# Substitutions in a nanobody designed against an iron-dependent regulator

The target is an iron-dependent transcriptional regulator from Eubacteriales, possibly a single domain of it. The site is a helical surface of mixed charged and nonpolar side chains, and the binder is a 124-residue nanobody.

Target sequence: MKIHASGEDYLEAVLMLQKEKGMVRSVDVARRLEVSKPSVCHAVATLRDGGFLTMDSDYFLHLTDVGREVAERTYEKHCFFTEMLIEAGVDQETAEADACRMEHAISEDSFQHLKVKHQG

Starting binder sequence: DVQLVESGGGLVQPGGSLRLSCAASGFTFSDYSMGWFRQAPGKEREFIGAIGSYLGTTYYAVSEKGRFTISRDNSKNTLYLQMNSLRPEDTAVYYCAAFFRPVKKGSEDDVNYWGQGTLVTVSS

The predicted pose of the binder on its target:
């Protein structure tokens, strides 16, 4: 398997797995994202180096404050775009796939303006 | 502990209506997309529909269009399924499901938590 997700997808996966299981290892992320263990190890190393994740002596992954903020933002964007596209008449499968791409492409400022306009 | 507990199942005549409820506990209900699946005797479990966590957007399997309505009440941590114009082929065990992410395909692979199921029997 190859990495098919951006660093934001990895951080989001760690956040969601933490809520589900409490303790998260690289193997859990690999399973969730359907990517190879070597690819996850590389991505985790990059995210640790960047200050988004830590790994403890038992190999459990932990989000830093910055990493958590990125993960929560990414998840919020994903949910917003998926639901907005479905409301617009896009089929659920296409909406989710497009949302996955859109959530990484949009600036925070544009997203906030779009949210306000959509909600009134 | 996460729990999803369905209720409201039972025996109903063809053409009748039934409202199913799913009481959720052990997680932040408002953070999850929620949905319904069903499994008829001898068949695979199939997706009925789901409701999003952020905007409350609903979507349904094409086969169920127009007869079923999904709703949620975040203040009561409860998911609902209103079923109208019931037919014998709607006889199944109905399952509540929770998803961390919006459901891509209505696949069981997307489900993080399952309920135990409630039996609906549509028979004269």
């Amino acid at each position: 398997m190859k990495i098919h997700a951006s660093g934001e997808d990895y951080l989001e996966a760690v956040l969601m797995l933490q809520k589900e299981k409490g303790m998260v290892r690289s193997v859990d992320v690999a399973r969730r994202l359907e990517v190879s263990k070597p690819s996850v190890c590389h991505a985790v190393a990059t995210l640790r180096d960047g200050g988004f994740l830590t790994m403890d002596s038992d190999y459990f992954l932990h989000l830093t404050d910055v990493g958590r903020e990125v993960a929560e933002r990414t998840y919020e964007k994903h949910c917003f775009f998926t639901e907005m596209l479905i409301e617009a008449g896009v089929d659920q499968e296409t909406a989710e796939a497009d949302a996955c791409r859109m959530e990484h492409a949009i600036s925070e400022d544009s997203f906030q303006h779009l949210k306000v306009k959509h909600q009134g | 502990d996460v729990q999803l507990v369905e209720s409201g199942g039972g025996l109903v005549q063809p053409g009748g209506s039934l409202r199913l409820s799913c009481a959720a506990s052990g997680f932040t209900f408002s953070d999850y997309s929620m949905g319904w699946f069903r499994q008829a005797p001898g068949k695979e479990r199939e997706f009925i529909g789901a409701i999003g966590s952020y905007l409350g957007t609903t979507y349904y399997a094409v086969s169920e269009k127009g007869r079923f309505t999904i709703s949620r009440d975040n203040s009561k941590n409860t998911l609902y399924l209103q079923m109208n114009s019931l037919r014998p082929e709607d006889t199944a065990v109905y399952y509540c499901a929770a998803f961390f992410r919006p459901v891509k395909k209505g696949s069981e692979d997307d489900v993080n938590y399952w309920g135990q199921g409630t039996l609906v029997t549509v028979s004269s």

Numbering is sequential along each chain and follows no antibody scheme. All structures and binding changes here are computational predictions, not observations.

In the starting model, the binder's CDR2 loop gathers its backbone around target Glu83. CDR3 reaches from target Met16 to Glu96, while CDR1 meets target Lys19 and Tyr75. Each design modifies the running best, initially the starting binder.

## 1. Y54R and V103Y

Binder Tyr54 in CDR2 hydrogen-bonds to target Glu76 and Lys115 and lies against Glu76, Cys79 and Phe80. Binder Val103 in CDR3 makes a backbone hydrogen bond to target Gln92. Should Y54R and V103Y be adopted, the target is predicted to be held about equally tightly, so neither is kept.

Arg54 loses target Glu76 and Lys115 but still covers Cys79 and Phe80, and both positions retain their backbone bonds. These preserved contacts may matter more than the lost ones.

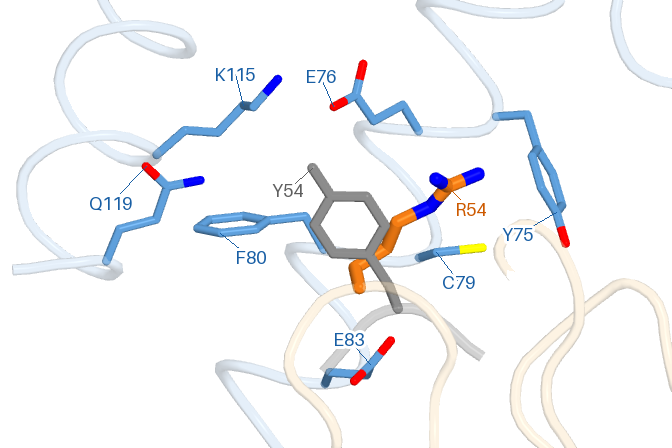
Y54R is shown with the old side chain gray, the new one orange and target residues, including Glu76, Cys79, Phe80 and Lys115, blue. Each close-up shows one of several predicted models, with close polar atoms joined by dashes; the text counts only contacts that most of the models share.

## 2. T57R

Binder Thr57 in CDR2 hydrogen-bonds to target Glu83 and Glu87 and rests against Ile86. When the binder is changed by T57R, what follows for predicted binding is impairment, and threonine stays.

The model cannot place this variant reliably. Arginine complements the glutamates in charge, but it is probably too long for a spot that suits a compact hydroxyl-bearing residue.

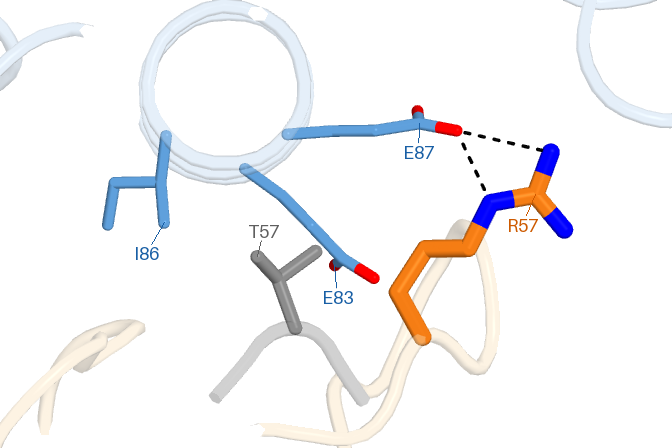
T57R is shown with target Glu83, Ile86 and Glu87.

## 3. Y54K

Y54K replaces the binder tyrosine that bonds to target Glu76 and Lys115. The variant's computed affinity stays about level with the running best, which is unchanged.

Lys54 gives up those bonds but keeps target Cys79, Phe80 and the backbone bond to Glu83. Contacts shift elsewhere: binder Tyr59 gains a bond to the backbone of target Ile86, while binder Asp31 loses its bond to target Tyr75. The ring at position 54 appears dispensable.

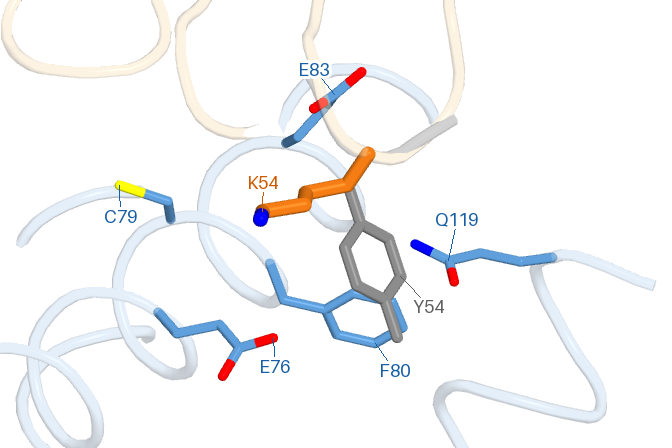
Y54K is shown near target Glu76, Cys79, Phe80 and Glu83, with the old binder laid onto the new pose.

## 4. Y54S and V103I

Y54S shortens the binder side chain beside target Glu76, Cys79 and Phe80, and V103I enlarges the residue whose backbone bonds to target Gln92. In the model, the pair favors complex formation, and this design becomes the running best.

Ser54 touches target Cys79, and the backbone bonds to Glu83 and Gln92 persist. No new contact explains the gain, and neither substitution can be credited separately.

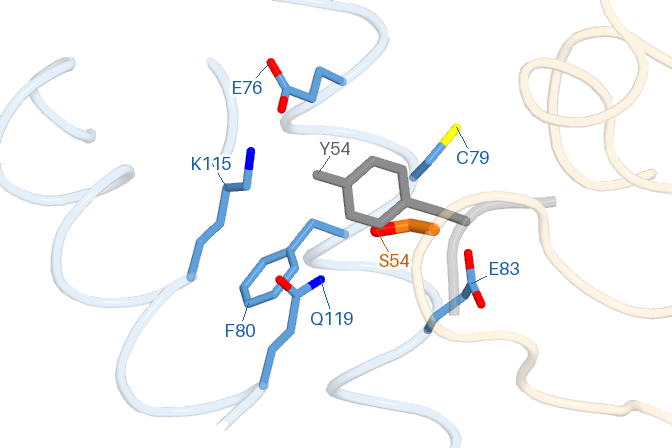
Y54S is shown with target Glu76, Cys79, Phe80, Glu83 and Lys115.

## 5. F99W

Binder Phe99 in CDR3 has no consistent contact with the target. If F99W is introduced, the predicted verdict for binding is a large improvement. The running best now carries Y54S, F99W and V103I.

Trp99 only grazes target Tyr75, but its neighbors rearrange. Relative to design 4, binder Pro102 gains packing against target His78 and Cys79. Binder Phe100 loses its backbone bond to target Tyr75, and binder Arg101 loses target Glu12 and His78. The larger indole ring may act indirectly by reshaping CDR3.

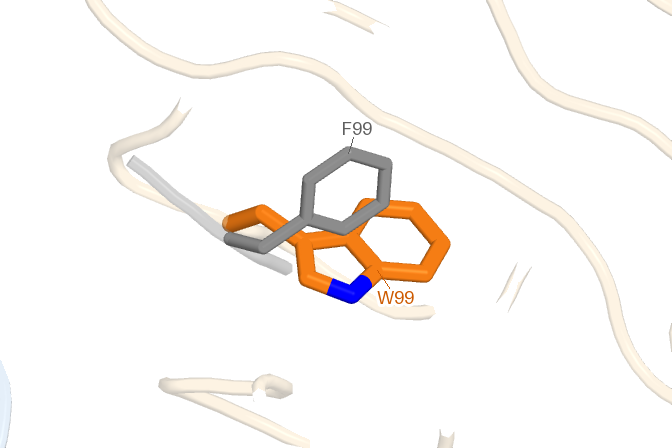
F99W is shown with no target residue near enough to be drawn.

## 6. Y113H

Binder Tyr113, at the end of CDR3, brushes target Lys19. Should Y113H be adopted, the target is expected to be held about as tightly as before, so the substitution is not carried forward.

His113 makes no lasting target contact, suggesting that the light touch on Lys19 contributes little.

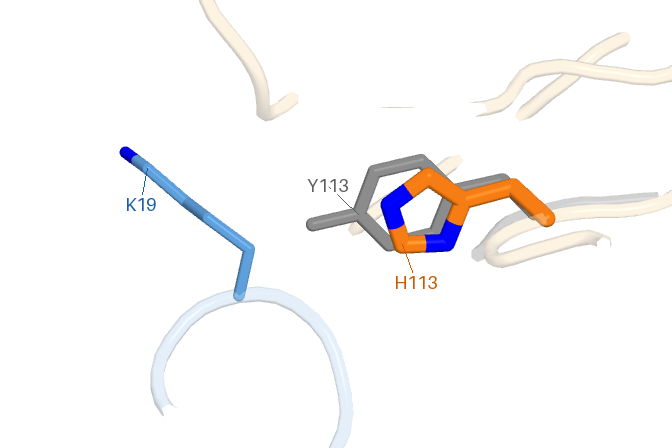
Y113H is shown with target Lys19.

## 7. D31N and F100R

Binder Asp31 in CDR1 makes a backbone bond to target Tyr75, and binder Phe100 in CDR3 nestles among target Leu15, Met16, Lys19 and Tyr75. The binder is changed by D31N and F100R. What follows for modelled binding is severe impairment, and the running best stands.

No dependable bound arrangement emerges. A charged arginine plausibly suits this largely nonpolar patch poorly, especially beside target Lys19, although D31N may contribute.

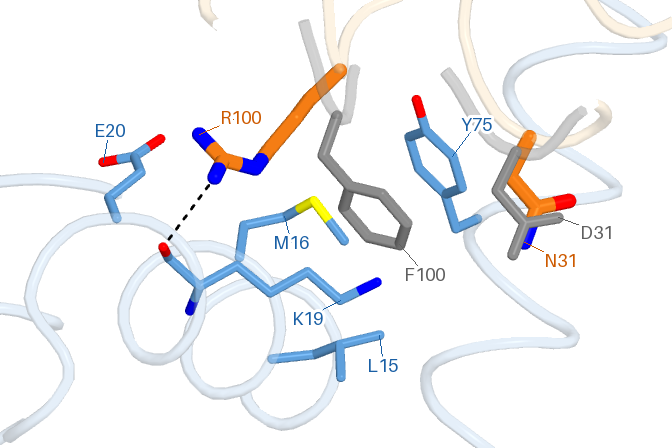
F100R and D31N are shown with target Leu15, Met16, Lys19, Glu20 and Tyr75.

## 8. F100D and I103S

F100D removes the same binder ring from the patch around target Met16. I103S replaces an isoleucine that leans on target Glu83 and bonds to Gln92 through its backbone. The variant's predicted affinity sinks far below the running best, and it is discarded.

Its position on the target is uncertain. Both substitutions exchange hydrophobic bulk for small polar groups, so lost packing at either site could be responsible.

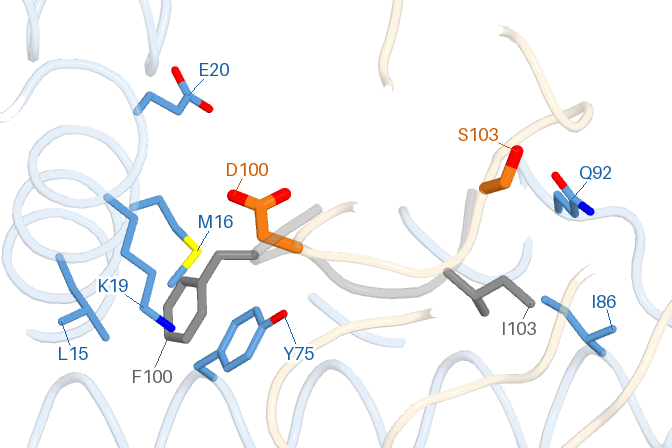
F100D and I103S are shown with target Leu15, Met16, Lys19, Tyr75, Ile86 and Gln92.

## 9. S54R and L55F

In the running best, binder Ser54 touches target Cys79 and Phe80, while binder Leu55 fits among target Phe80, Glu83, Met84 and His118. S54R with L55F is predicted to strongly disfavor complex formation, and neither is kept.

The new contacts cannot be assigned with confidence. Arg54 is tolerated in design 1, which suggests that the rigid phenyl ring crowds the leucine's space. The backgrounds differ, however, and L55F is not tested alone.

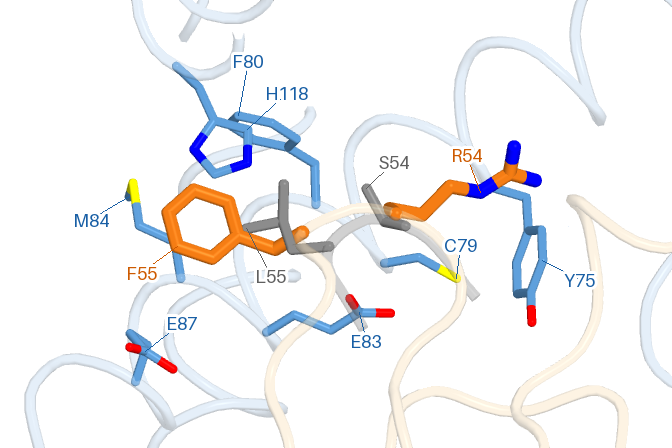
L55F and S54R are shown with target Cys79, Phe80, Glu83, Met84 and His118.

## 10. G52A and F100L

Binder Gly52 in CDR2 just reaches target Glu83, and binder Phe100 covers target Leu15, Met16, Lys19 and Tyr75. If G52A and F100L are introduced, the computed verdict is major impairment, leaving the running best in place.

The model settles on no reliable complex. An added methyl group could disturb CDR2, leucine could underfill the phenylalanine's patch, or both.

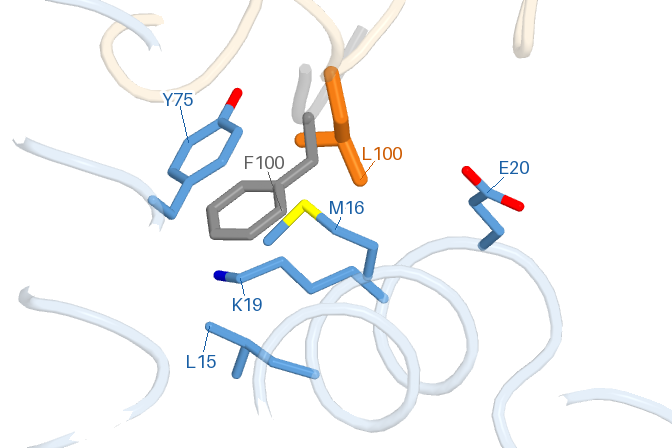
F100L is shown with target Leu15, Met16, Lys19, Glu20 and Tyr75.

## 11. S54G and K104V

Binder Ser54 sits against target Cys79 and Phe80, whereas binder Lys104 in CDR3 only skims target Gln92. Should S54G and K104V be adopted, the target is predicted to be held more weakly, so both are dropped.

Gly54 keeps the backbone bond to target Glu83 but loses the packing, and Val104 has only marginal contact with target Gln92 and Glu96. Glycine's missing side chain and added flexibility may explain the decline, though K104V could share responsibility.

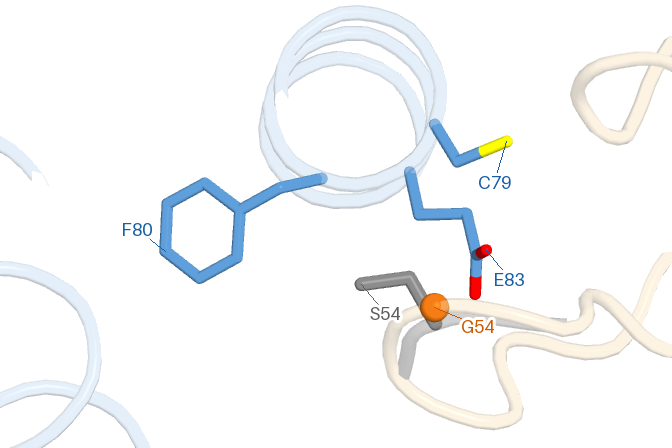
S54G is shown with target Cys79, Phe80 and Glu83.

## 12. I103M

Binder Ile103 rests on target Glu83 and makes a backbone bond to Gln92. When the binder is changed by I103M, the predicted result is a large impairment, and isoleucine stays.

Met103 keeps the backbone bond but loses target Glu83. Binder Lys105 gains packing and a salt bridge with target Glu93, apparently without compensating. Flexible methionine may support the loop less well than branched isoleucine. Since tyrosine is tolerated in design 1 without packing on Glu83, the contacts do not fully explain the drop.

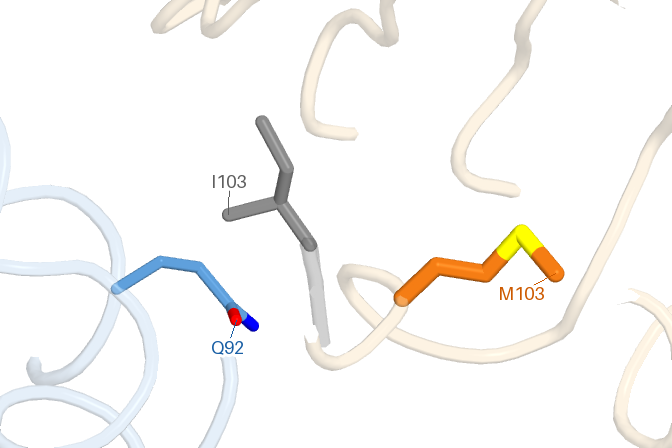
I103M is shown near target Gln92, with the old binder laid onto the new pose.

## 13. M34V and S54I

Binder Met34 in CDR1 has no stable target contact, and binder Ser54 adjoins target Cys79 and Phe80. With M34V and S54I, modelled affinity falls far below the running best, which is retained.

No trustworthy pose is available to explain this. Residue 34 usually points into a nanobody's core, so valine may disturb loop support. Position 54 accepts larger residues, so any difficulty with isoleucine more likely reflects branching than size.

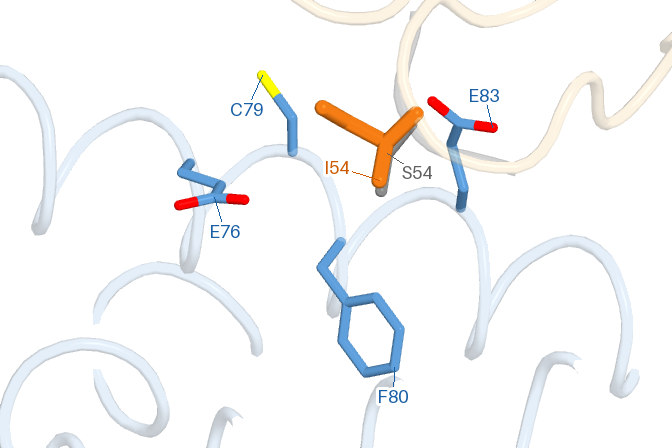
S54I is shown with target Glu76, Cys79, Phe80 and Glu83.

## 14. F100L and P102N

Binder Phe100 contacts target Leu15, Met16, Lys19 and Tyr75, and binder Pro102 lies against target His78, Cys79 and Thr82. F100L with P102N is expected to greatly disfavor complex formation, and the pair is set aside.

Leu100 reaches target Met16, Lys19 and Glu20 but misses Leu15 and Tyr75. Asn102 only brushes target Thr82 and Glu96. Among other shifts, salt bridges form from binder Asp31 to target Lys19 and from binder Arg101 to target Glu12. These seem unable to offset the lost packing, though the two substitutions' effects cannot be separated.

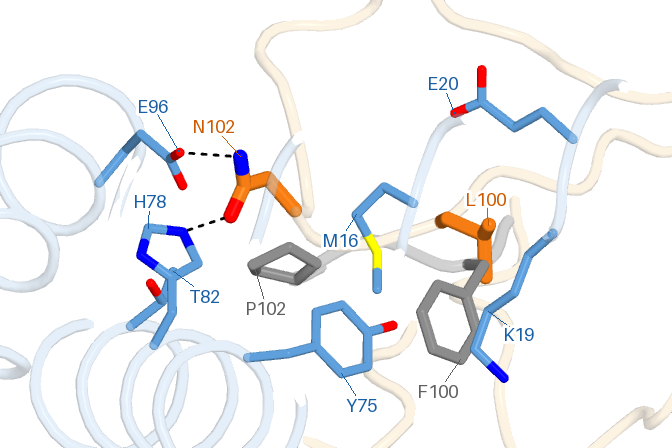
F100L and P102N are shown with target Met16, Lys19, Glu20, Tyr75, His78, Thr82 and Glu96.

## 15. G52T

Binder Gly52 lightly touches target Glu83, just ahead of the CDR2 stretch that bonds to it. If G52T is introduced, the predicted verdict is severe impairment, and glycine stays.

The variant cannot be positioned with confidence. A branched side chain probably crowds or distorts the loop around target Glu83, a reading also consistent with design 10.

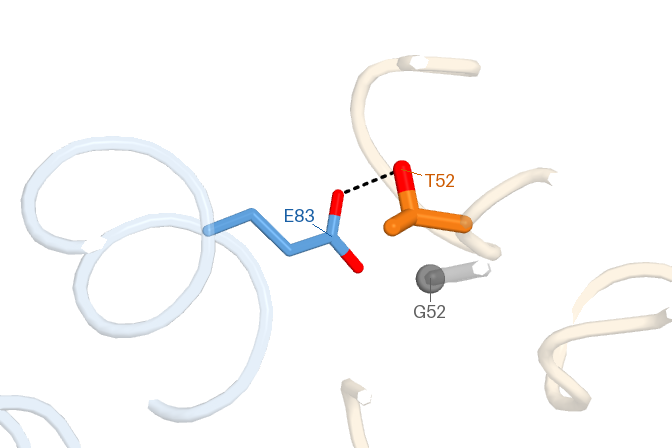
G52T is shown with target Glu83.

## 16. T57N

Binder Thr57 combines hydrogen bonds to target Glu83 and Glu87 with packing against both and against Ile86. Should T57N be adopted, the target is predicted to be held far more weakly, so the running best is unchanged.

Asn57 makes only faint contact with the glutamates. As arginine also fares poorly here, the site seems to depend on threonine's compact arrangement of hydroxyl and methyl groups more than on polarity alone.

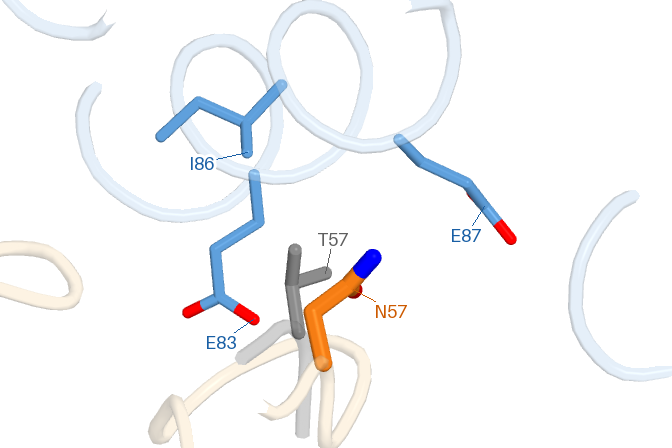
T57N is shown with target Glu83, Ile86 and Glu87.

## The overall best and what the target favors

Design 5, carrying Y54S, F99W and V103I, is the overall best. Its predicted binding is far better than that of the starting binder, and its interface is modelled with moderate confidence.

Final binder sequence: DVQLVESGGGLVQPGGSLRLSCAASGFTFSDYSMGWFRQAPGKEREFIGAIGSSLGTTYYAVSEKGRFTISRDNSKNTLYLQMNSLRPEDTAVYYCAAWFRPIKKGSEDDVNYWGQGTLVTVSS

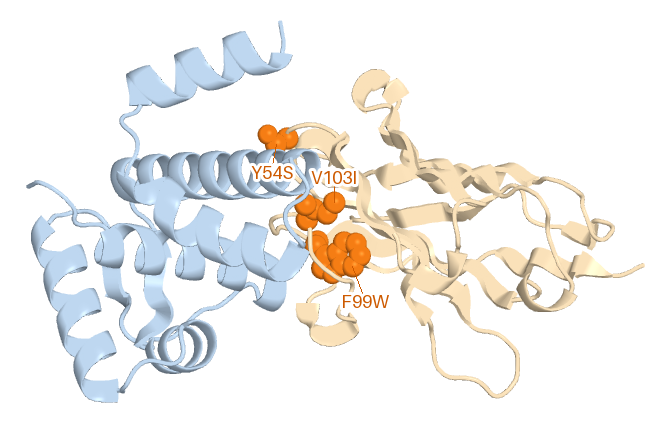
The final complex is shown with the target pale blue, the binder pale orange and side chains that differ from the start as orange spheres.

In CDR2, the predictions favor a backbone that bonds to target Glu83 along binder residues 53 to 57. Single substitutions support glycine at 52 and threonine at 57, while a paired change suggests keeping Leu55 against target Phe80, Met84 and His118. Position 54 is more permissive: the best design has serine, although glycine and isoleucine appear only in poorer pairs.

In CDR3, they favor tryptophan at 99, apparently for loop shape, and isoleucine at 103 beside target Glu83 and Gln92. Paired changes also point to an aromatic Phe100 for the target's Leu15, Met16 and Tyr75 patch, and to Pro102 against target His78, Cys79 and Thr82. The predictions disfavor added bulk at 52, longer polar residues at 57, methionine at 103, and designs that trade close nonpolar packing for charged or polar groups, even when new salt bridges form.